# Side-chain swaps in a nanobody against a plasmid stabilization protein

The target was a plasmid stabilization protein from Cytophagales.

Target sequence: MENTEESKFQVIITDQAEVRFYEILDYLYDNYPRERAEQIADELRDTANKLHHHPERGTLESKLANRSQGYRYILYTRTSRTDVKVIYYIDQPSFTVYITDFFPTEKDNLQLPKRNQ

Starting nanobody, numbered sequentially rather than by an antibody scheme: EVQLVESGGGLVQPGGSLRLSCAASGFTSSYDVMAWFRQAPGKEREGVSGIRPSRGLTYYADSVKGRFTISSDNAKNTVYLQMNSLRPEDTAVYYCARTWLFRDVRGNRDTADYWGKGTLVTVSS

A model of the two together, with the target as the first chain:
Amino acid sequence: MENTEESKFQVIITDQAEVRFYEILDYLYDNYPRERAEQIADELRDTANKLHHHPERGTLESKLANRSQGYRYILYTRTSRTDVKVIYYIDQPSFTVYITDFFPTEKDNLQLPKRNQ
Amino acid sequence: EVQLVESGGGLVQPGGSLRLSCAASGFTSSYDVMAWFRQAPGKEREGVSGIRPSRGLTYYADSVKGRFTISSDNAKNTVYLQMNSLRPEDTAVYYCARTWLFRDVRGNRDTADYWGKGTLVTVSS
């Protein structure tokens, strides 16, 4: 599908982000029945896909504020314990979003700078 | 780069059997869903079956349940589709594909990023 007429951004999931998605998926299978784990994974992917449109609406990630890319996040929110930050930056000239991490918010935020370089 | 190579297609009589193979190279993740799709002439491509090898989880379309079996050999990065009790309506080009989620096999076709070239299965007397 062409995205030129709708001002869509291309969304690229980096190799690092792919690894993080699979880590989350593995956790979900260990902790939920199959059907529920797959529903959660589907919803996380849908959240990431929202970045095709208006990616500038994401929150600037303060733990990466010293990086020139201008890292942002949007949240996938579930009940109580499974919020996940979708970490990304925007390459405005190419209309491209690079998703670099899927970061569960229950983890120590001090890990974010290490995971993102 | 990911490459998927199908083999095992051919001509078979109704009631016969075939075994399709899909050899994957350029990636080794057992966490992906490896899937079979098929497309008959003049019809839309449809999902047939999928497997997530890391968990041994499978999916089958209702039209093939009980007749087709998907399996994997992780040491060879190969996925198999054993097709038994073949019917003329199973005639199609069968494609191997990689995706992340089982829903991509059931209905959301726009998320499979890697496709093989396909192998033709013809079921005819």

Every structure here was computed, and every effect reflects how a model rated the interface rather than a measurement.

## The CDR loops along the target's helices

We began with R52S in the binder's CDR2, where the arginine had rested against the target's Y29 and hydrogen-bonded to it. Predicted binding was far weaker, and no reliable complex emerged. Serine was probably too short to cover that ring.

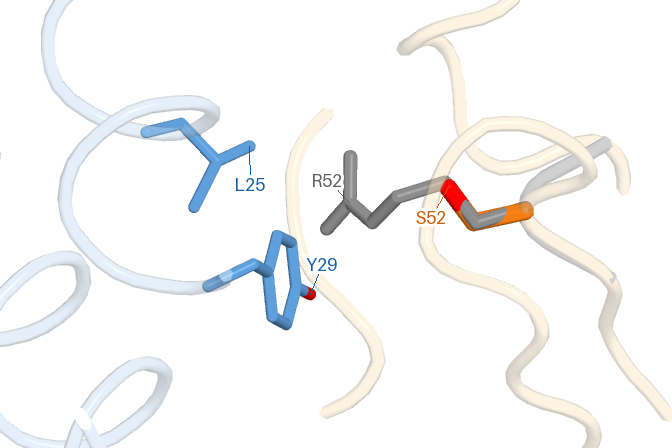
R52S laid onto the baseline's pose near target L25 and Y29, with the old side chain gray, the new one orange and target residues blue. Throughout, dashed lines are the polar contacts of just the one model drawn; only those that persist from model to model count as bonds in the text.

Next came D32F/L101V/F102W. In CDR1, D32 had hydrogen-bonded to the target's Y22, close to the like charge of its E18. In CDR3, L101 had touched target F21, D42 and R45, and F102 had leaned on target R34. This mutant ranked much lower and could not be placed with confidence. No single swap could be blamed.

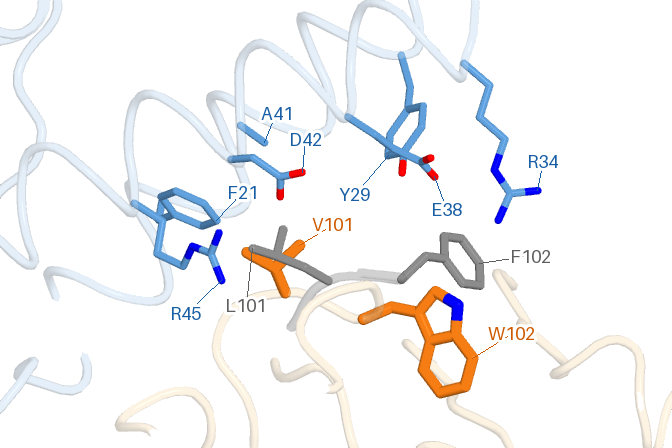
L101V and F102W among target F21, Y29, R34, E38, D42 and R45.

Y31I/L57I/F102L changed a residue in each loop. Y31 had lain against the target's Y22 and D26, L57 against its Y29 and R34, and F102 against its R34. The mutant came out far behind in the prediction, with its position uncertain. Giving up two aromatic rings may have cost too much contact surface.

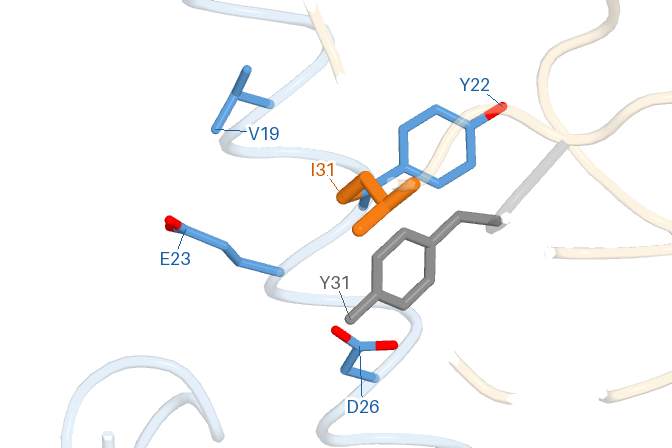
Y31I beside target V19, Y22, E23 and D26.

## CDR3 near target F21 and R34

Still working from the starting design, we came to L101F, at the leucine that sat among target F21, D42 and R45. The swap was expected to hurt badly. There was no trustworthy pose to inspect, but a rigid ring may have been too bulky for that space.

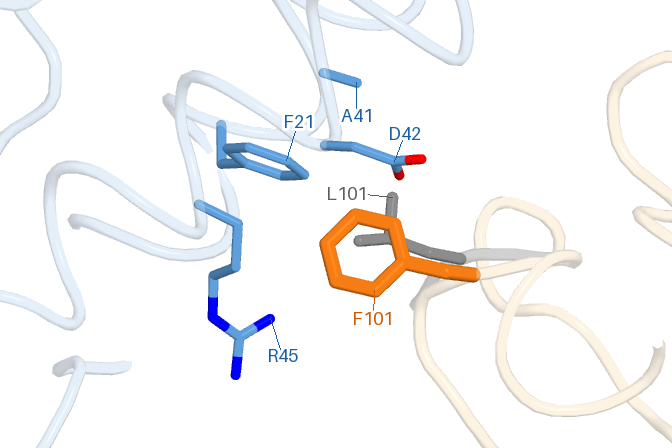
L101F with target F21, A41, D42 and R45.

L101N replaced the same leucine with a polar side chain of similar size. It too ranked far lower, without a settled binding mode. Burying an amide is costly unless it finds hydrogen-bond partners, so the two results suggested that both leucine's shape and its nonpolar character mattered.

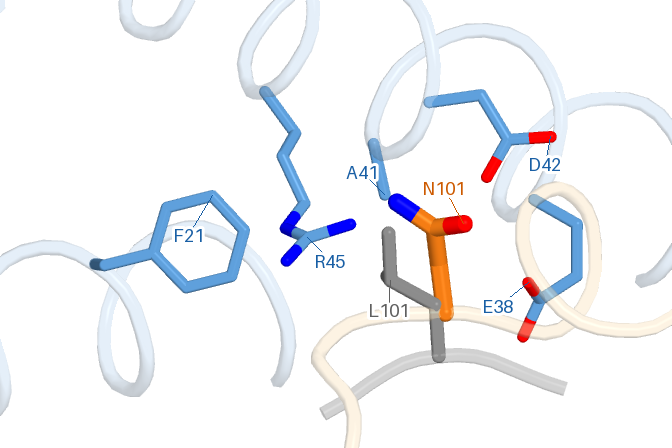
L101N with target F21, E38, A41, D42 and R45.

One position along, F102Q put an amide in place of the ring that lay against target R34. Predicted binding fell sharply, and the new contacts could not be read. An aromatic face can pack broadly along an arginine, which flexible glutamine probably could not match.

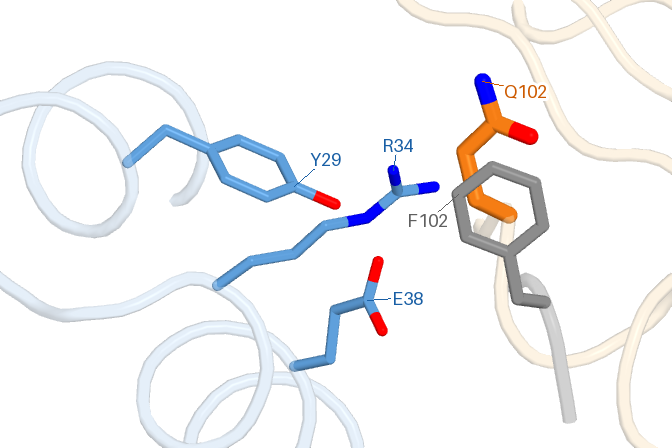
F102Q near target Y29, R34 and E38.

F102E presented that same target arginine with a negative charge instead of a ring. This was expected to reduce affinity greatly, and it gave no dependable complex. Any attraction to R34 apparently failed to repay the lost packing, and the target's nearby E38 may have repelled the new acid.

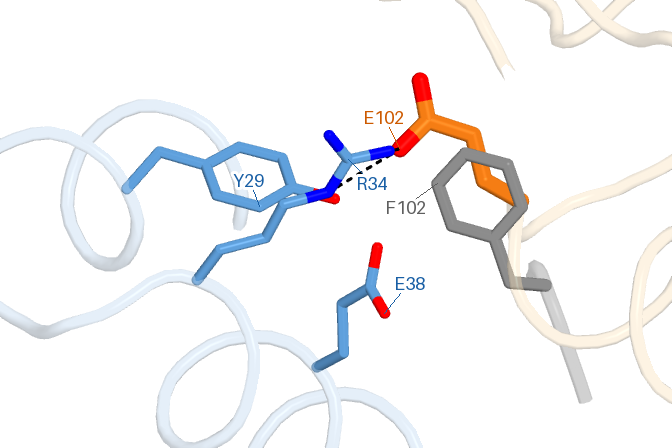
F102E near target Y29, R34 and E38.

## CDR2 and the surface around target Y29

R55A trimmed a binder arginine that had formed salt bridges with target D26 and D30, hydrogen-bonded to the D26 backbone and touched Y29. The mutant finished far behind the baseline in the prediction, with no clear placement. Alanine presumably lacked both the reach and the charge for this acidic patch.

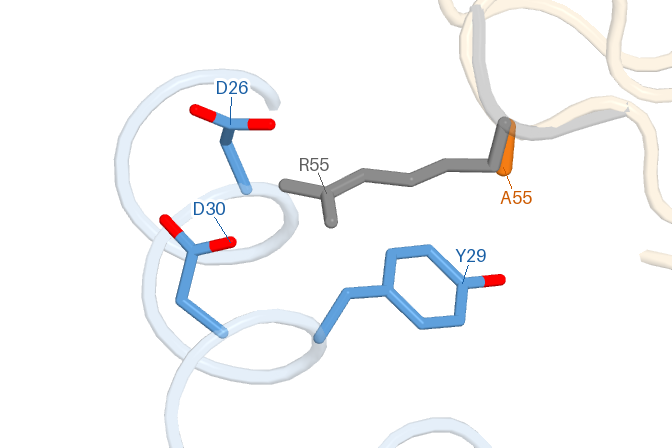
R55A laid onto the baseline's pose, with target D26, Y29 and D30.

R52I returned to the other arginine on target Y29, this time with a hydrophobic replacement. It ranked much lower, and its pose was unresolved. Isoleucine branches right beside the backbone, so it may have been unable to extend along the ring as a longer, more flexible chain could.

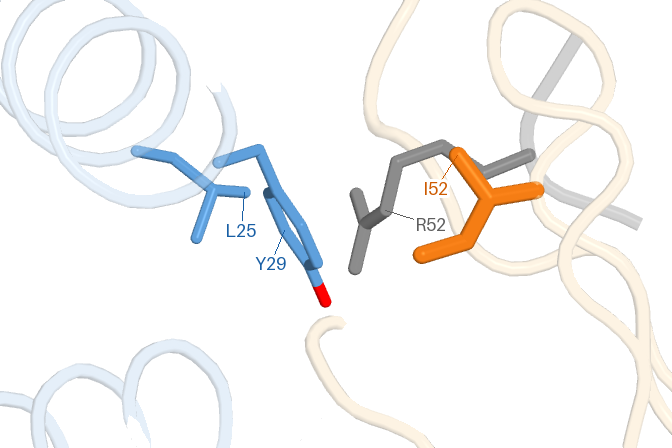
R52I beside target L25 and Y29.

Then came L57K/T58L/R103E. L57 had contacted target Y29 and R34, and the backbone of T58 had hydrogen-bonded to R34. Over in CDR3, R103 had touched target D42 and paired with D46. Predicted binding was much weaker, with no credible arrangement of the two chains. Placing an acid beside two aspartates was a plausible cause, although that swap was never tested alone.

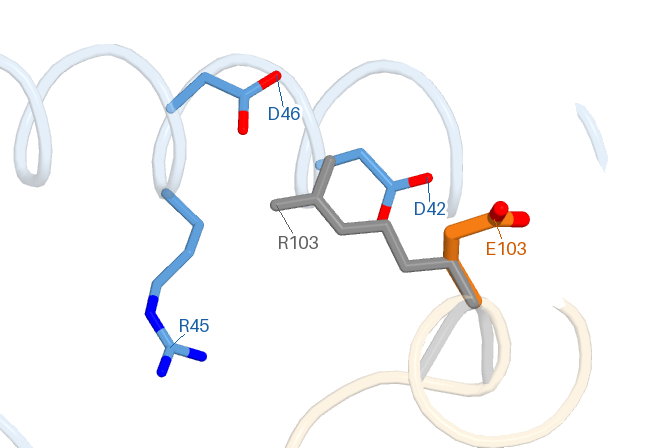
R103E laid onto the baseline's pose, with target D42, R45 and D46.

## CDR1 opposite target E18 and Y22

D32F was now made by itself in the starting design. Recall that this aspartate had hydrogen-bonded to target Y22 while sitting near the negative charge of target E18. The swap was expected to help, and the mutant became the new baseline.

F32 packed against Y22, so the likely benefit was trading charge repulsion for contact between rings. The binder also shifted elsewhere. R52 exchanged its hydrogen bond to target Y29 for contact with Y22 and a salt bridge to D26, and L101 reached target L25. Meanwhile, R55 lost its bond to the target's D26 backbone, and L57 left target R34. In hindsight, the trouble with D32F/L101V/F102W probably involved its CDR3 swaps.

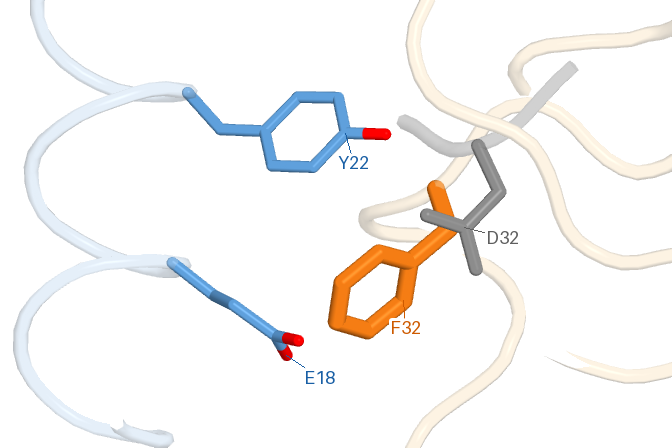
D32F with target E18 and Y22.

## CDR2 and CDR3 across the charged surface

With F32 carried forward, the next mutant was R52Y/L101Y/R106Y. In this baseline, R52 had met target Y22 and D26, L101 had nestled among target L25, E38, A41 and D42, and R106 had formed a salt bridge with target E35. The combination ranked far lower.

Y52 hydrogen-bonded to target D26 and touched Y29. Y101 kept the leucine's neighbors, adding target F21 and a hydrogen bond to D42, while Y106 only grazed target E35 and E38. The binder's R55 slipped off Y29, and its W100 traded target E18 for R45. The contacts did not clearly explain so large a drop, though the lost salt bridges and displaced neighbors may have contributed.

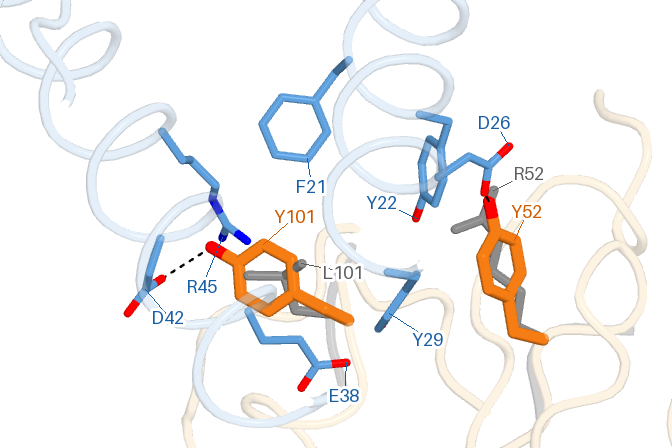
L101Y and R52Y among target F21, Y22, D26, Y29, E38, D42 and R45.

R55T/L57F/D104E was also built on the D32F baseline. There, R55 and L57 had both touched target Y29, R55 had paired with target D30, and D104 with target R45. These swaps were expected to hurt severely, and the complex was too uncertain to interpret. Losing R55 was a reasonable suspect, given the alanine result, but the other swaps could have shared the blame.

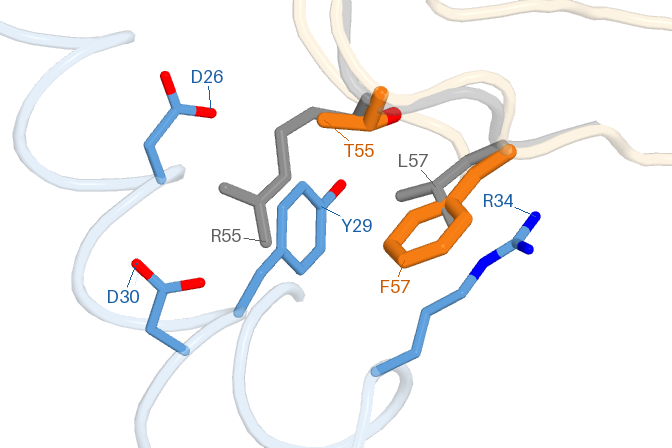
R55T and L57F laid onto the baseline's pose, with target D26, Y29, D30 and R34.

D104N removed the charge from the binder's salt bridge to target R45 while nearly preserving the side chain's shape. Predicted binding weakened greatly, leaving no convincing pose. So small a change in shape suggested that the negative charge itself mattered.

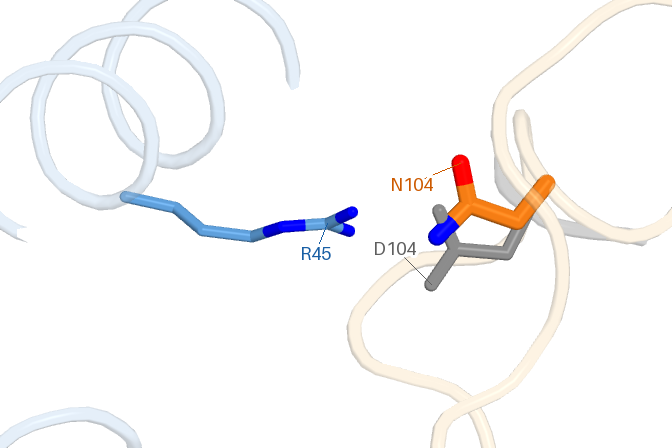
D104N beside target R45.

G107L added a side chain at a CDR3 glycine that had made no consistent contact with the target. It came out far behind in the prediction and was not reliably placed. Contacts offered no explanation, but the loop may have needed a backbone shape that glycine adopts more easily.

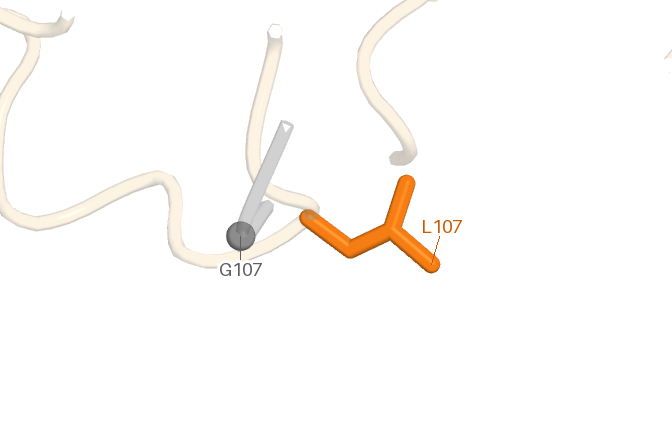
G107L laid onto the baseline's pose, with no target residue close enough to draw.

R52M/L57E/R106E changed both loops of the D32F baseline. R52 had touched target Y22 and paired with D26, L57 had rested on target Y29, and R106 had paired with target E35. This mutant was expected to enhance affinity greatly, and it became the baseline.

M52 lay against target Y29, E57 formed a salt bridge with target R34, and E106 merely brushed R34. The binder's F32 moved from target Y22 to E18, and its S54 gained a hydrogen bond to Y22. Methionine, flexible and unbranched like arginine, may have fitted where serine and isoleucine had not, while E57 supplied a complementary charge. Because the swaps arrived together, none could take the credit alone.

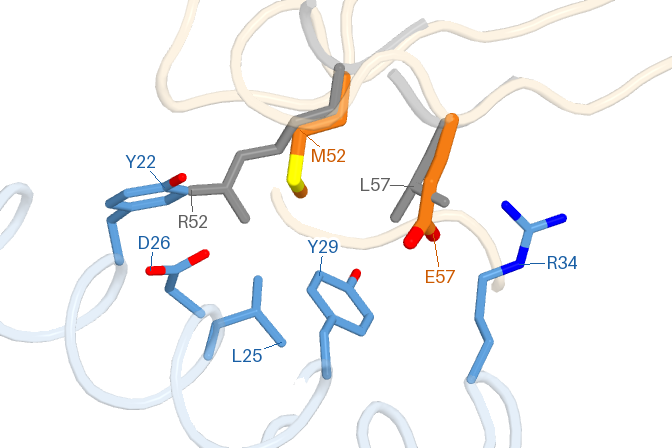
R52M and L57E with target Y22, L25, D26, Y29 and R34.

## The whole interface

The best design overall was D32F/R52M/L57E/R106E, which ranked far higher than the start and had a confidently predicted interface.

Final sequence: EVQLVESGGGLVQPGGSLRLSCAASGFTSSYFVMAWFRQAPGKEREGVSGIMPSRGETYYADSVKGRFTISSDNAKNTVYLQMNSLRPEDTAVYYCARTWLFRDVEGNRDTADYWGKGTLVTVSS

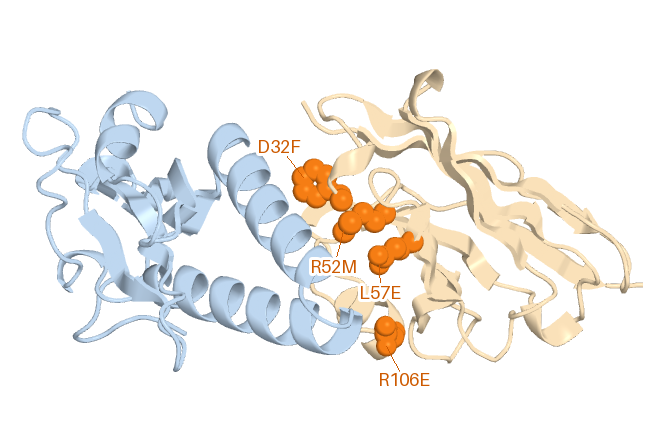
The final complex, with the target pale blue, the binder pale orange and side chains that differ from the start shown as orange spheres.

So what did this target want from a binder? In CDR3, the predictions favored a closely fitted hydrophobic center: leucine at 101 against target L25 and A41, and phenylalanine at 102 against target R34 and E38. Beside them, W100 covered target I13, E18 and F21, though it was never varied.

Around that center, they favored complementary charges, with R55 facing target D26 and D30, and D104 facing target R45. The binder's R98 paired with target E18, and its R103 and R109 with D42, although none of these three was tested alone. Near target E18, phenylalanine was preferred to an acid at binder position 32. Methionine at 52 and glutamates at 57 and 106 were favored as a set, around target Y29 and R34.

The predictions argued against short or beta-branched residues at binder position 52, aromatic or polar replacements at 101, polar replacements at 102, removing the charge at 55 or 104, and putting a bulky residue in place of G107.